# Mutating an antibody Fv against a Vibrio transcriptional antiterminator

The target is a transcriptional antiterminator from Vibrio, possibly a single domain of it: MISCDKYDFIELACLFKLKVSLAMLSGEQIEGVAHNTKIGADRVEYLILTHWVVDETDAKETAVRLDDIHTMSAKTPNPHFTTIHINDV

The starting Fv, with its heavy chain (HC) and light chain (LC) each numbered sequentially: VH: EVQLVQSGAEVKKPGSSVKVSCKASGGRFRFYAYSWVRQAPGQGLEWMGAILHLIGSINYAQKFQGRVTITADESTSTAYMELSSLRSEDTAVYYCARLYGLGLVLEYWGQGTLVTVSS VL: NFMLTQPHSVSESPGKTVTISCTRSSGSIDDSTVQWYQQRPGSAPTTVIYENSKRPSGVPDRFSGSIDSSSNSASLTISGLKTEDEADYYCQSYDFSINSFIFGGGTKLTVL

Structure prediction before any mutation:
């Protein structure tokens, strides 16, 4: 479970639909627009990213476990942060 | 609808301090950044600093570093700007403004607070 | 640390078109977005252009914004000029190196 202050950054990104790049603890990179968070059927909390896909009226969603995120980086510059460490390697 | 309502006009002596308040409506106060901008009589707009309470982000314009203190009180949805060691050149209308999301836009402005510094 | 330079004043007749320039002194105008604010006497500023060329709801389409990378400048253009457009206009950008909002000096628009 991530700390309250790290969760606040995730909520901020979702509130303002920020385009982010996630560096996963696995080493994988995942990009998308932060949409919201939700608790899955497994009772684990996820960040929902959306992606624009050609030939679709709705964006595609990717669910990412909060506990698997190493860093979250803002893809669009803003005056408050560039990269936030979510979980330690 | 967002409204920013500022405290009333003040008359101050040189060397004193002033603290101007800015009460925000519309909820989610801690998620928005608030800037302070001043305008001396007949002059242009001058940015002083900003706060985003959620992440503890506070930035001051270099000109005001050391004299300005910007704070926020989430429980009252109020941002504050305190300017110390006042001089006659600090006579101005002081505005608060809320940023548009995480962008670089001062979207909503308070009505302004006139601070007059005279002996 | 850059400055934004605007003409001190401009004037034009109703129905005509006016353009107000905003020139960045160092670095590239493309490094950040440019906003434009209108301020009528005795009033707080209001946004007329944001993110270089976008208009907030309620701002007429005769207001437009543009960027010219070759002259390192932004422009506010007001067509079909009306007497109610008489105001001060400020451009604004952001300097990420010092985390500061930068305003132009302002332009007084007179509609004769």
């Amino acid at each position: 479970m991530i700390s309250c202050d790290k969760y606040d950054f995730i909520e901020l990104a979702c509130l303002f639909k920020l385009k982010v790049s996630l560096a996963m603890l696995s080493g994988e990179q995942i990009e998308g627009v932060a949409h919201n968070t939700k608790i899955g059927a497994d009772r684990v909390e996820y960040l929902i990213l959306t992606h624009w896909v050609v030939d679709e009226t709705d964006a595609k969603e990717t669910a990412v476990r909060l506990d698997d995120i190493h860093t979250m980086s803002a893809k669009t510059p803003n005056p408050h942060f560039t990269t936030i460490h979510i979980n330690d390697v | 609808e967002v409204q920013l309502v500022q405290s009333g006009a003040e008359v101050k002596k040189p060397g004193s301090s002033v603290k101007v308040s800015c009460k925000a409506s519309g909820g989610r106060f801690r998620f928005y950044a608030y800037s302070w901008v001043r305008q001396a009589p007949g002059q242009g707009l001058e940015w002083m600093g900003a706060i985003l309470h959620l992440i503890g982000s506070i930035n001051y314009a270099q000109k005001f570093q050391g004299r300005v203190t910007i704070t926020a009180d989430e429980s009252t949805s109020t941002a504050y700007m305190e300017l110390s060691s006042l001089r006659s050149e600090d006579t101005a209308v002081y505005y608060c403004a809320r940023l548009y999301g995480l962008g670089l836009v001062l979207e909503y402005w308070g009505q302004g607070t006139l601070v007059t510094v005279s002996s | 640390n850059f400055m934004l330079t605007q003409p001190h004043s401009v004037s034009e007749s109703p129905g005509k078109t006016v353009t107000i320039s905003c020139t960045r002194s160092s670095g590239s105008i493309d490094d950040s977005t440019v906003q434009w604010y209108q301020q009528r006497p005795g009033s707080a500023p209001t946004t007329v252009i944001y993110e270089n060329s976008k208009r907030p709801s309620g701002v007429p389409d005769r207001f437009s914004g543009s960027i010219d990378s070759s002259s390192n400048s932004a422009s506010l253009t007001i067509s079909g000029l009306k007497t109610e457009d008489e105001a001060d206009y400020y451009c604004q950008s952001y300097d990420f190196s010092i985390n500061s909002f930068i305003f132009g000096g302002g332009t007084k628009l007179t509609v004769l």

All structures and binding effects here are computed, and none has been checked by experiment.

## HC F31Y and Y32R

Both mutations are in CDR-H1, where HC Phe31 lies against target Glu11, Leu12 and Leu15, and HC Tyr32 meets target Phe16. The design ranks worse than its parent, the starting Fv, and has no reliable modeled pose. Added polarity may suit this largely hydrophobic helix face poorly, though either mutation could be responsible.

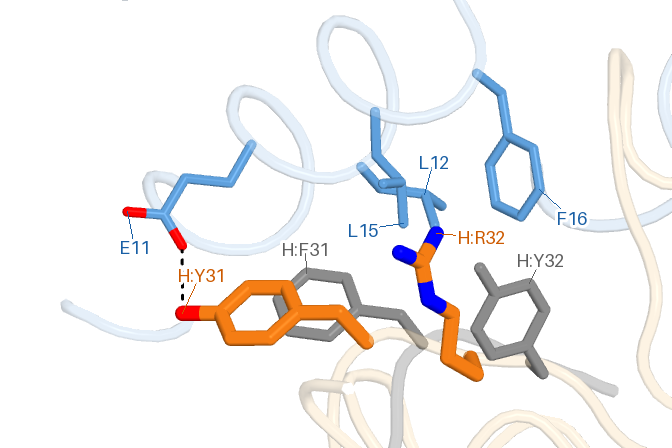
HC F31Y and Y32R near target Glu11, Leu12, Leu15 and Phe16, with old side chains gray, new ones orange and target residues blue. The close-ups each come from a single predicted structure, whose polar contacts are dashed; some don't hold up in repeat predictions, and the text doesn't count them.

## HC F31Y and I55K

F31Y is now paired with a mutation of HC Ile55, a CDR-H2 residue touching target Phe9 and His80. This combination is predicted to weaken binding greatly. The binding geometry is uncertain, but burying a lysine's charge against those rings could be costly, as could the hydroxyl at HC 31.

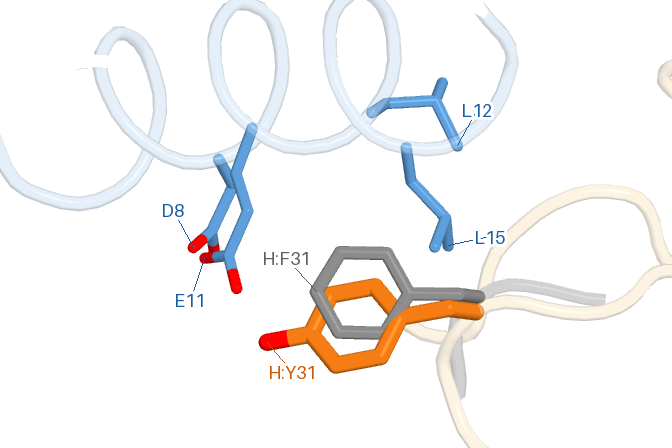
HC F31Y, overlaid on the parent's pose, with target Asp8, Glu11, Leu12 and Leu15.

## HC S57W

HC Ser57 in CDR-H2 only grazes target Pro79 and His80. Tryptophan here is predicted to impair binding. No dependable pose emerges, so it is only a guess that the indole needs more room than the target loop leaves.

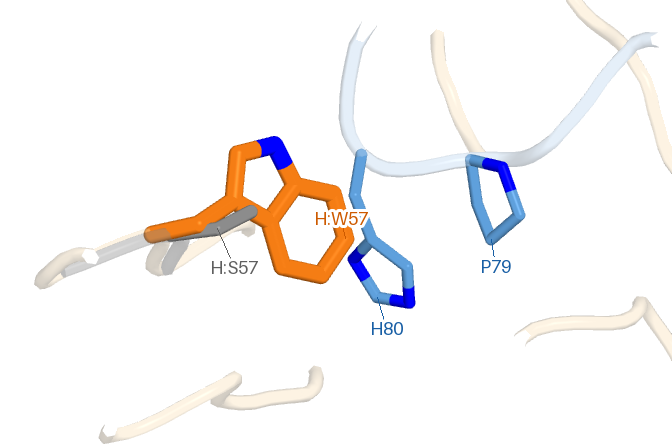
HC S57W, overlaid on the parent's pose, with target Pro79 and His80.

## HC N59F

Further along CDR-H2, HC Asn59 makes marginal contact with target Pro79. The phenylalanine design ranks far worse and cannot be placed on the target with confidence. Aromatic rings often stack well on proline, but this position may depend on asparagine's polar amide.

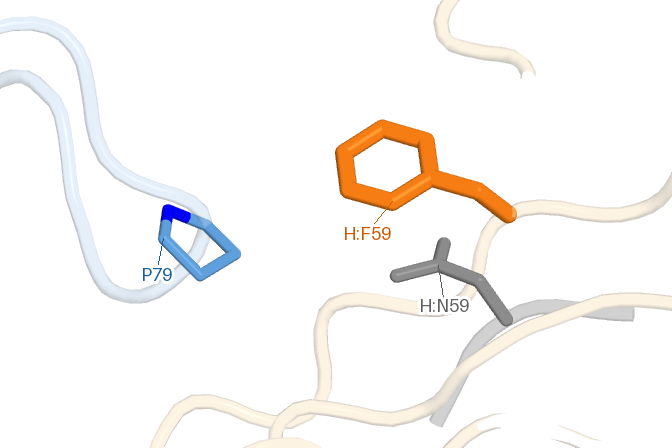
HC N59F beside target Pro79.

## HC I55L and S57T

These conservative mutations replace HC Ile55, which touches target Phe9 and His80, and HC Ser57, at the fringe of target Pro79 and His80. The pair is predicted to be tolerated, with no clear gain, so the parent stays. HC Leu55 adds target Phe81 to the old contacts, while HC Thr57 brushes only target His80. The mutations could be individually neutral or could offset each other.

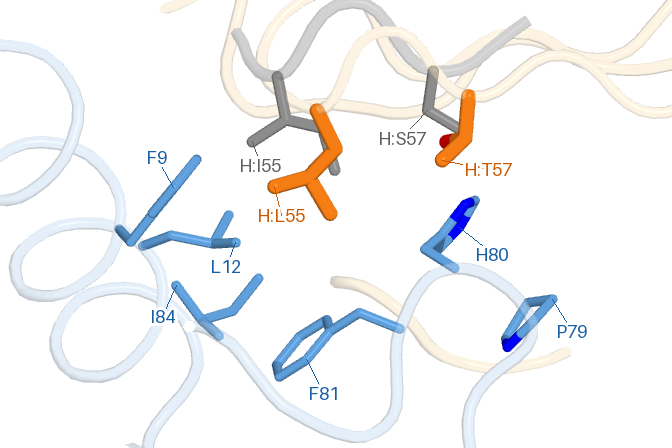
HC I55L and S57T with target Phe9, Leu12, Pro79, His80, Phe81 and Ile84.

## LC F96A

LC Phe96 in CDR-L3 rests on target Pro77 and Asn78. Cutting it back to alanine leaves predicted binding essentially unchanged, and the parent is retained. LC Ala96 has no persistent contact with the target, which suggests that the ring contributes little despite sitting at the interface.

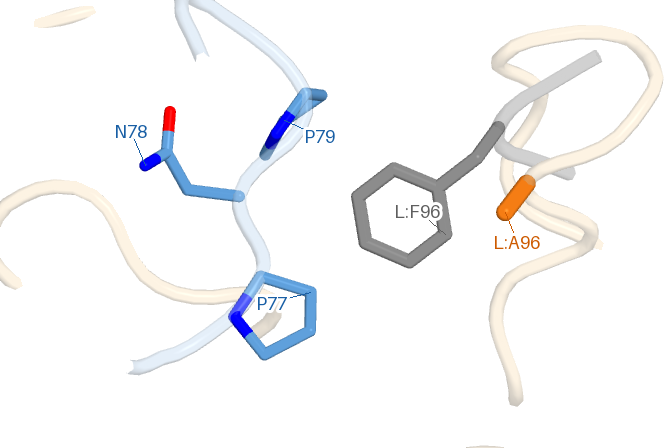
LC F96A with target Pro77, Asn78 and Pro79.

## HC I55L

HC Ile55, against target Phe9 and His80, becomes leucine with HC Ser57 left intact. The mutation is predicted to be advantageous, and this design becomes the parent.

HC Leu55 keeps both contacts and reaches target Leu12 and Phe81. Elsewhere, HC Phe31 picks up target Asp8 and HC Leu102 picks up target Asn78. Moving the side chain's branch one carbon outward probably improves the fit between the target's helix and loop. The comparison also suggests that S57T cancels this benefit in the earlier pair.

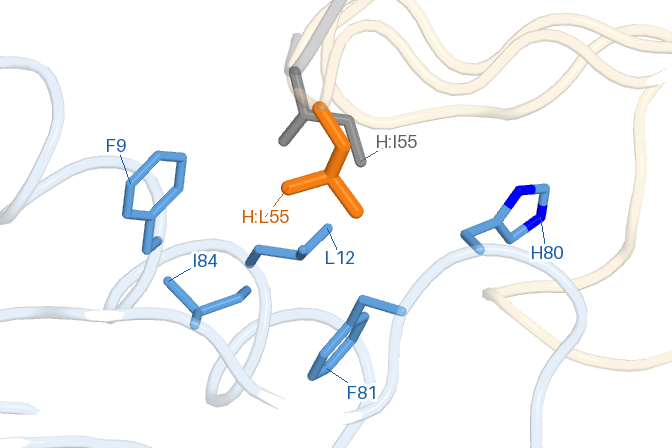
HC I55L among target Phe9, Leu12, His80, Phe81 and Ile84.

## HC G103T and L104F

In CDR-H3, HC Gly103 skims target Pro79, and HC Leu104 sits against the same proline. Mutating both is predicted to strengthen binding, so they join I55L in the parent.

HC Phe104 spreads across target Pro77, Asn78 and Pro79, while HC Thr103 remains peripheral. Two contacts disappear: HC Phe31 with target Asp8, and LC Phe96 with target Asn78. The ring's broader coverage is a plausible cause of the gain, but replacing a flexible glycine could also steady CDR-H3.

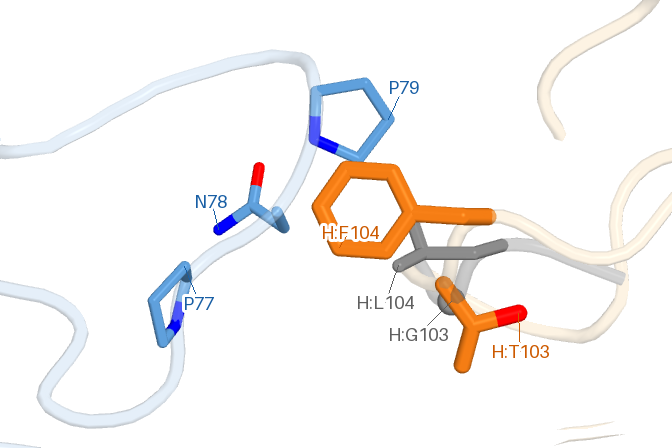
HC G103T and L104F with target Pro77, Asn78 and Pro79.

## HC L54R and L102Y

In this parent, HC Leu54 contacts target Asp8, Phe9 and Leu12, and HC Leu102 nestles among target Leu12, Phe16, Leu18, Asn78, His80 and Phe81. The double mutation is predicted to be severely damaging. Without a trustworthy pose, there is no evidence that the arginine pairs with target Asp8. Either larger, more polar side chain could disrupt the packing around target Leu12.

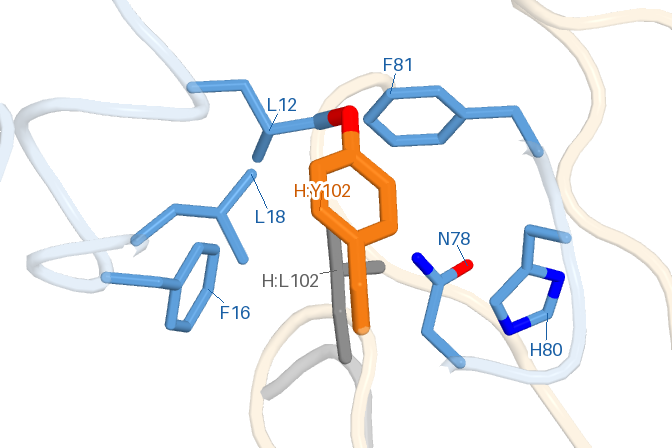
HC L102Y with target Leu12, Phe16, Leu18, Asn78, His80 and Phe81.

## HC R30Y and F31Y

HC Arg30 forms a salt bridge with target Asp8, and HC Phe31 covers target Glu11, Leu12 and Leu15. With tyrosine at both positions, the design ranks far below the parent.

HC Tyr30 hardly reaches target Asp8, whereas HC Tyr31 preserves the old packing and adds a hydrogen bond to target Glu11. Losing the charge pair is the most visible explanation, although the mutations are not separated. A new hydrogen bond need not make up for such a loss.

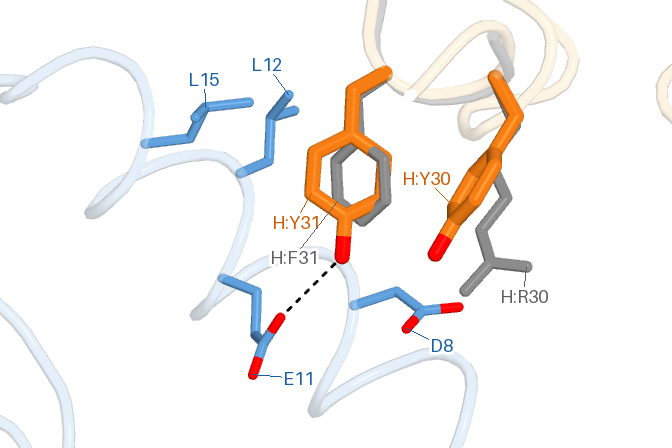
HC R30Y and F31Y with target Asp8, Glu11, Leu12 and Leu15.

## HC N59V and LC F101I

Both positions face target Pro79, which HC Asn59 touches lightly and LC Phe101 more fully. The mutations are predicted to impair binding sharply. Neither HC Val59 nor LC Ile101 holds a lasting target contact. The proline may need its aromatic partner, but the poor result with N59F suggests that losing the asparagine could matter too.

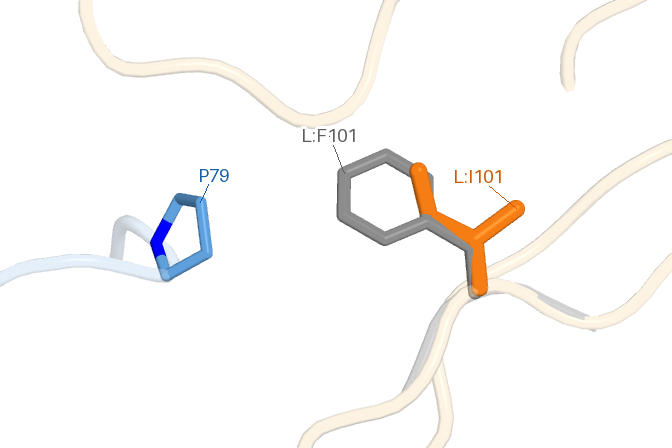
LC F101I beside target Pro79.

## HC L55M and F104V

HC Leu55 now lies against target Phe9, Leu12 and Phe81, and HC Phe104 spans target Pro77 to Pro79. With methionine and valine in their places, the design ranks about level with the parent and is not carried forward.

HC Met55 keeps leucine's partners. HC Val104 holds only target Pro79, but LC Phe96 regains target Asn78. Such compensation may explain the tolerance, and a ring at HC 104 appears dispensable in this combination.

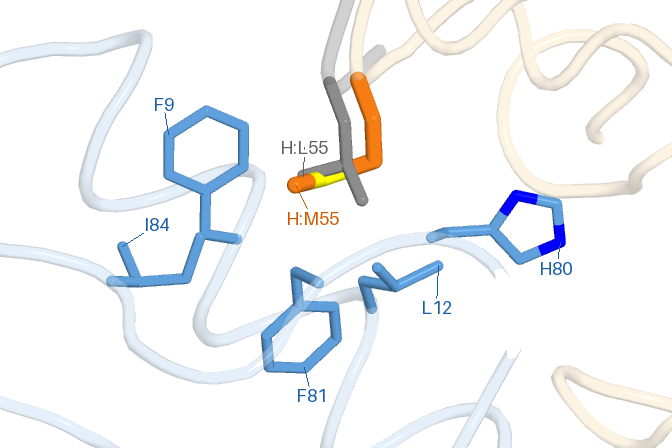
HC L55M with target Phe9, Leu12, His80, Phe81 and Ile84.

## HC L54V and T103Y

This design shortens HC Leu54, which meets target Asp8, Phe9 and Leu12, and enlarges HC Thr103, at the edge of target Pro79. It is predicted to weaken binding substantially, and its pose is unresolved. Tyrosine might crowd CDR-H3, but this pair alone cannot assign the loss to either mutation.

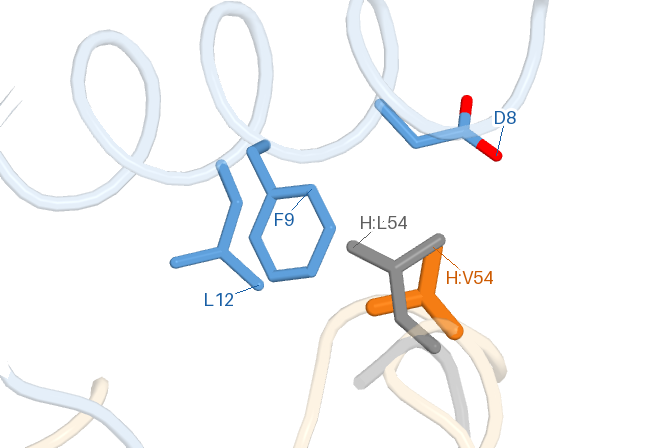
HC L54V with target Asp8, Phe9 and Leu12.

## HC L54I and V105P

Isoleucine replaces HC Leu54 at the same helical patch, and proline replaces HC Val105, which has no consistent target contact. The result ranks much worse. There is no reliable complex whose contacts could explain it. Proline restricts the backbone and removes an amide hydrogen, so it might distort CDR-H3, though isoleucine may also contribute.

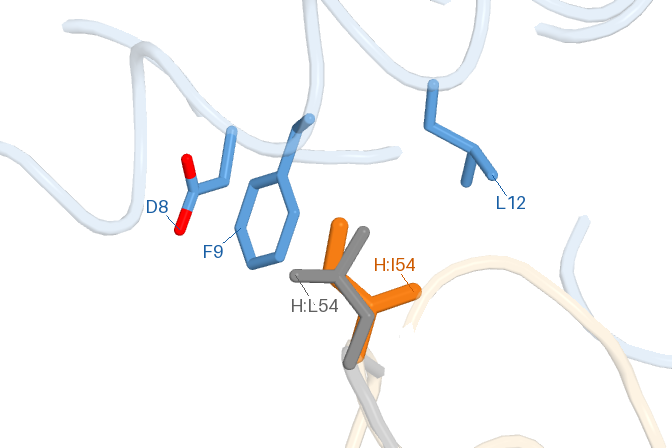
HC L54I, overlaid on the parent's pose, with target Asp8, Phe9 and Leu12.

## HC L102V

HC Leu102 bridges target Leu12, Phe16 and Leu18 on one side and Asn78, His80 and Phe81 on the other. Valine is predicted to be damaging. It retains all those partners except target Phe81, so leucine's extra reach probably helps fill this hydrophobic pocket.

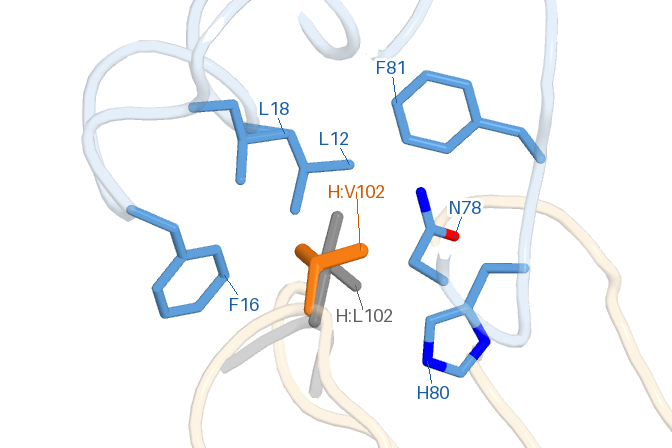
HC L102V with target Leu12, Phe16, Leu18, Asn78, His80 and Phe81.

## HC L54F

HC Leu54, next to target Asp8, Phe9 and Leu12, becomes aromatic. This is predicted to impair binding severely. HC Phe54 touches the same residues, but neighboring HC Leu55 loses target Leu12. The ring is probably too bulky to let CDR-H2 settle against the helix.

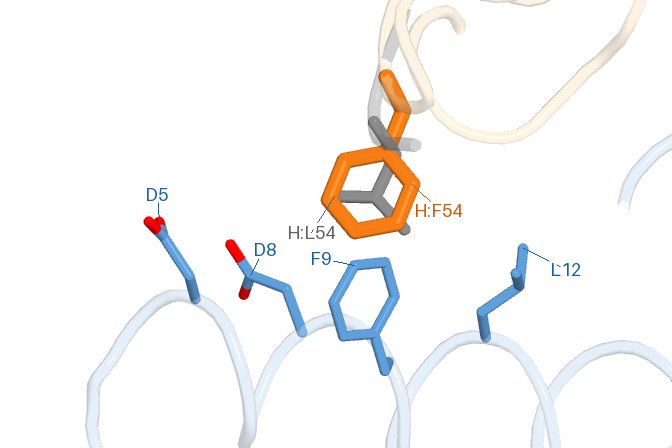
HC L54F with target Asp5, Asp8, Phe9 and Leu12.

## HC L54V

Here the only mutation is valine for HC Leu54, which contacts target Asp8, Phe9 and Leu12. It is predicted to improve binding and is kept.

HC Val54 retains target Asp8 and Leu12 but gives up Phe9, so contacts alone do not explain the gain. A compact side chain may sit against the helix with less strain. The earlier loss with L54V and T103Y now points to the tyrosine, or to the combination.

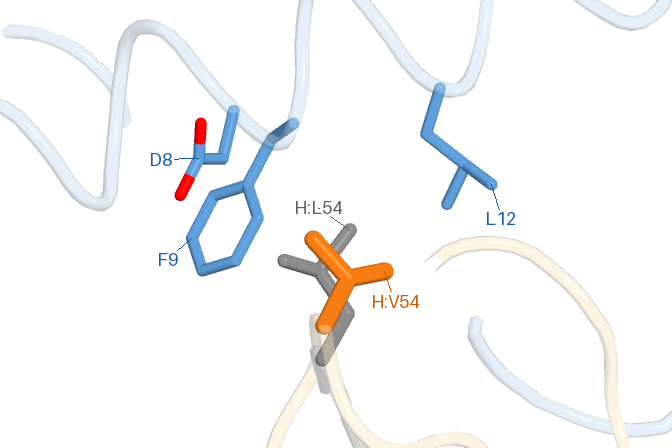
HC L54V beside target Asp8, Phe9 and Leu12.

## HC L54V, I55L, G103T and L104F together

The best design carries these four mutations, ranks far better than the start and has a confidently modeled interface: VH: EVQLVQSGAEVKKPGSSVKVSCKASGGRFRFYAYSWVRQAPGQGLEWMGAILHVLGSINYAQKFQGRVTITADESTSTAYMELSSLRSEDTAVYYCARLYGLTFVLEYWGQGTLVTVSS VL: NFMLTQPHSVSESPGKTVTISCTRSSGSIDDSTVQWYQQRPGSAPTTVIYENSKRPSGVPDRFSGSIDSSSNSASLTISGLKTEDEADYYCQSYDFSINSFIFGGGTKLTVL

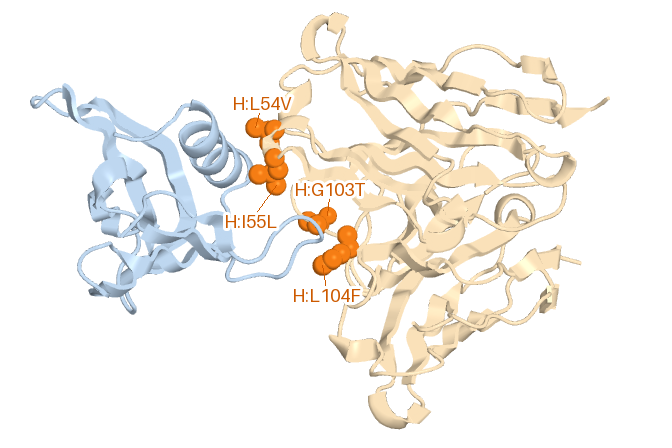
The whole final complex, with the target pale blue, the binder pale orange and side chains that differ from the start as orange spheres.

## What this target wants from a binder

The predictions favor well-sized aliphatic side chains on the hydrophobic surface around target Leu12. That means compact valine at HC 54, leucine at HC 55 reaching target Phe9 and Phe81, and leucine at HC 102 reaching target Phe16 and Leu18. Along the helix, the favored design keeps aromatic HC Phe31 and Tyr32, with salt bridges from HC Arg28 to target Glu11 and from HC Arg30 to target Asp8.

On the target loop, Pro79 is surrounded by HC Phe104, LC Phe101 and LC Tyr94, which also hydrogen bonds to its backbone, while HC Leu52 meets target His80. There is some latitude here: alanine at LC 96 is predicted to be tolerated, as is valine at HC 104 alongside methionine at HC 55.

The predictions argue against large aromatics at HC 54, 57 and 59, and against shortening HC Leu102. Evidence from paired mutations, which is less certain, also discourages positive charge at HC 32, 54 or 55, tyrosine at HC 31, 102 or 103, proline at HC 105, and removing HC Arg30 or LC Phe101. Overall, they favor a close hydrophobic fit with the flanking charge pairs intact.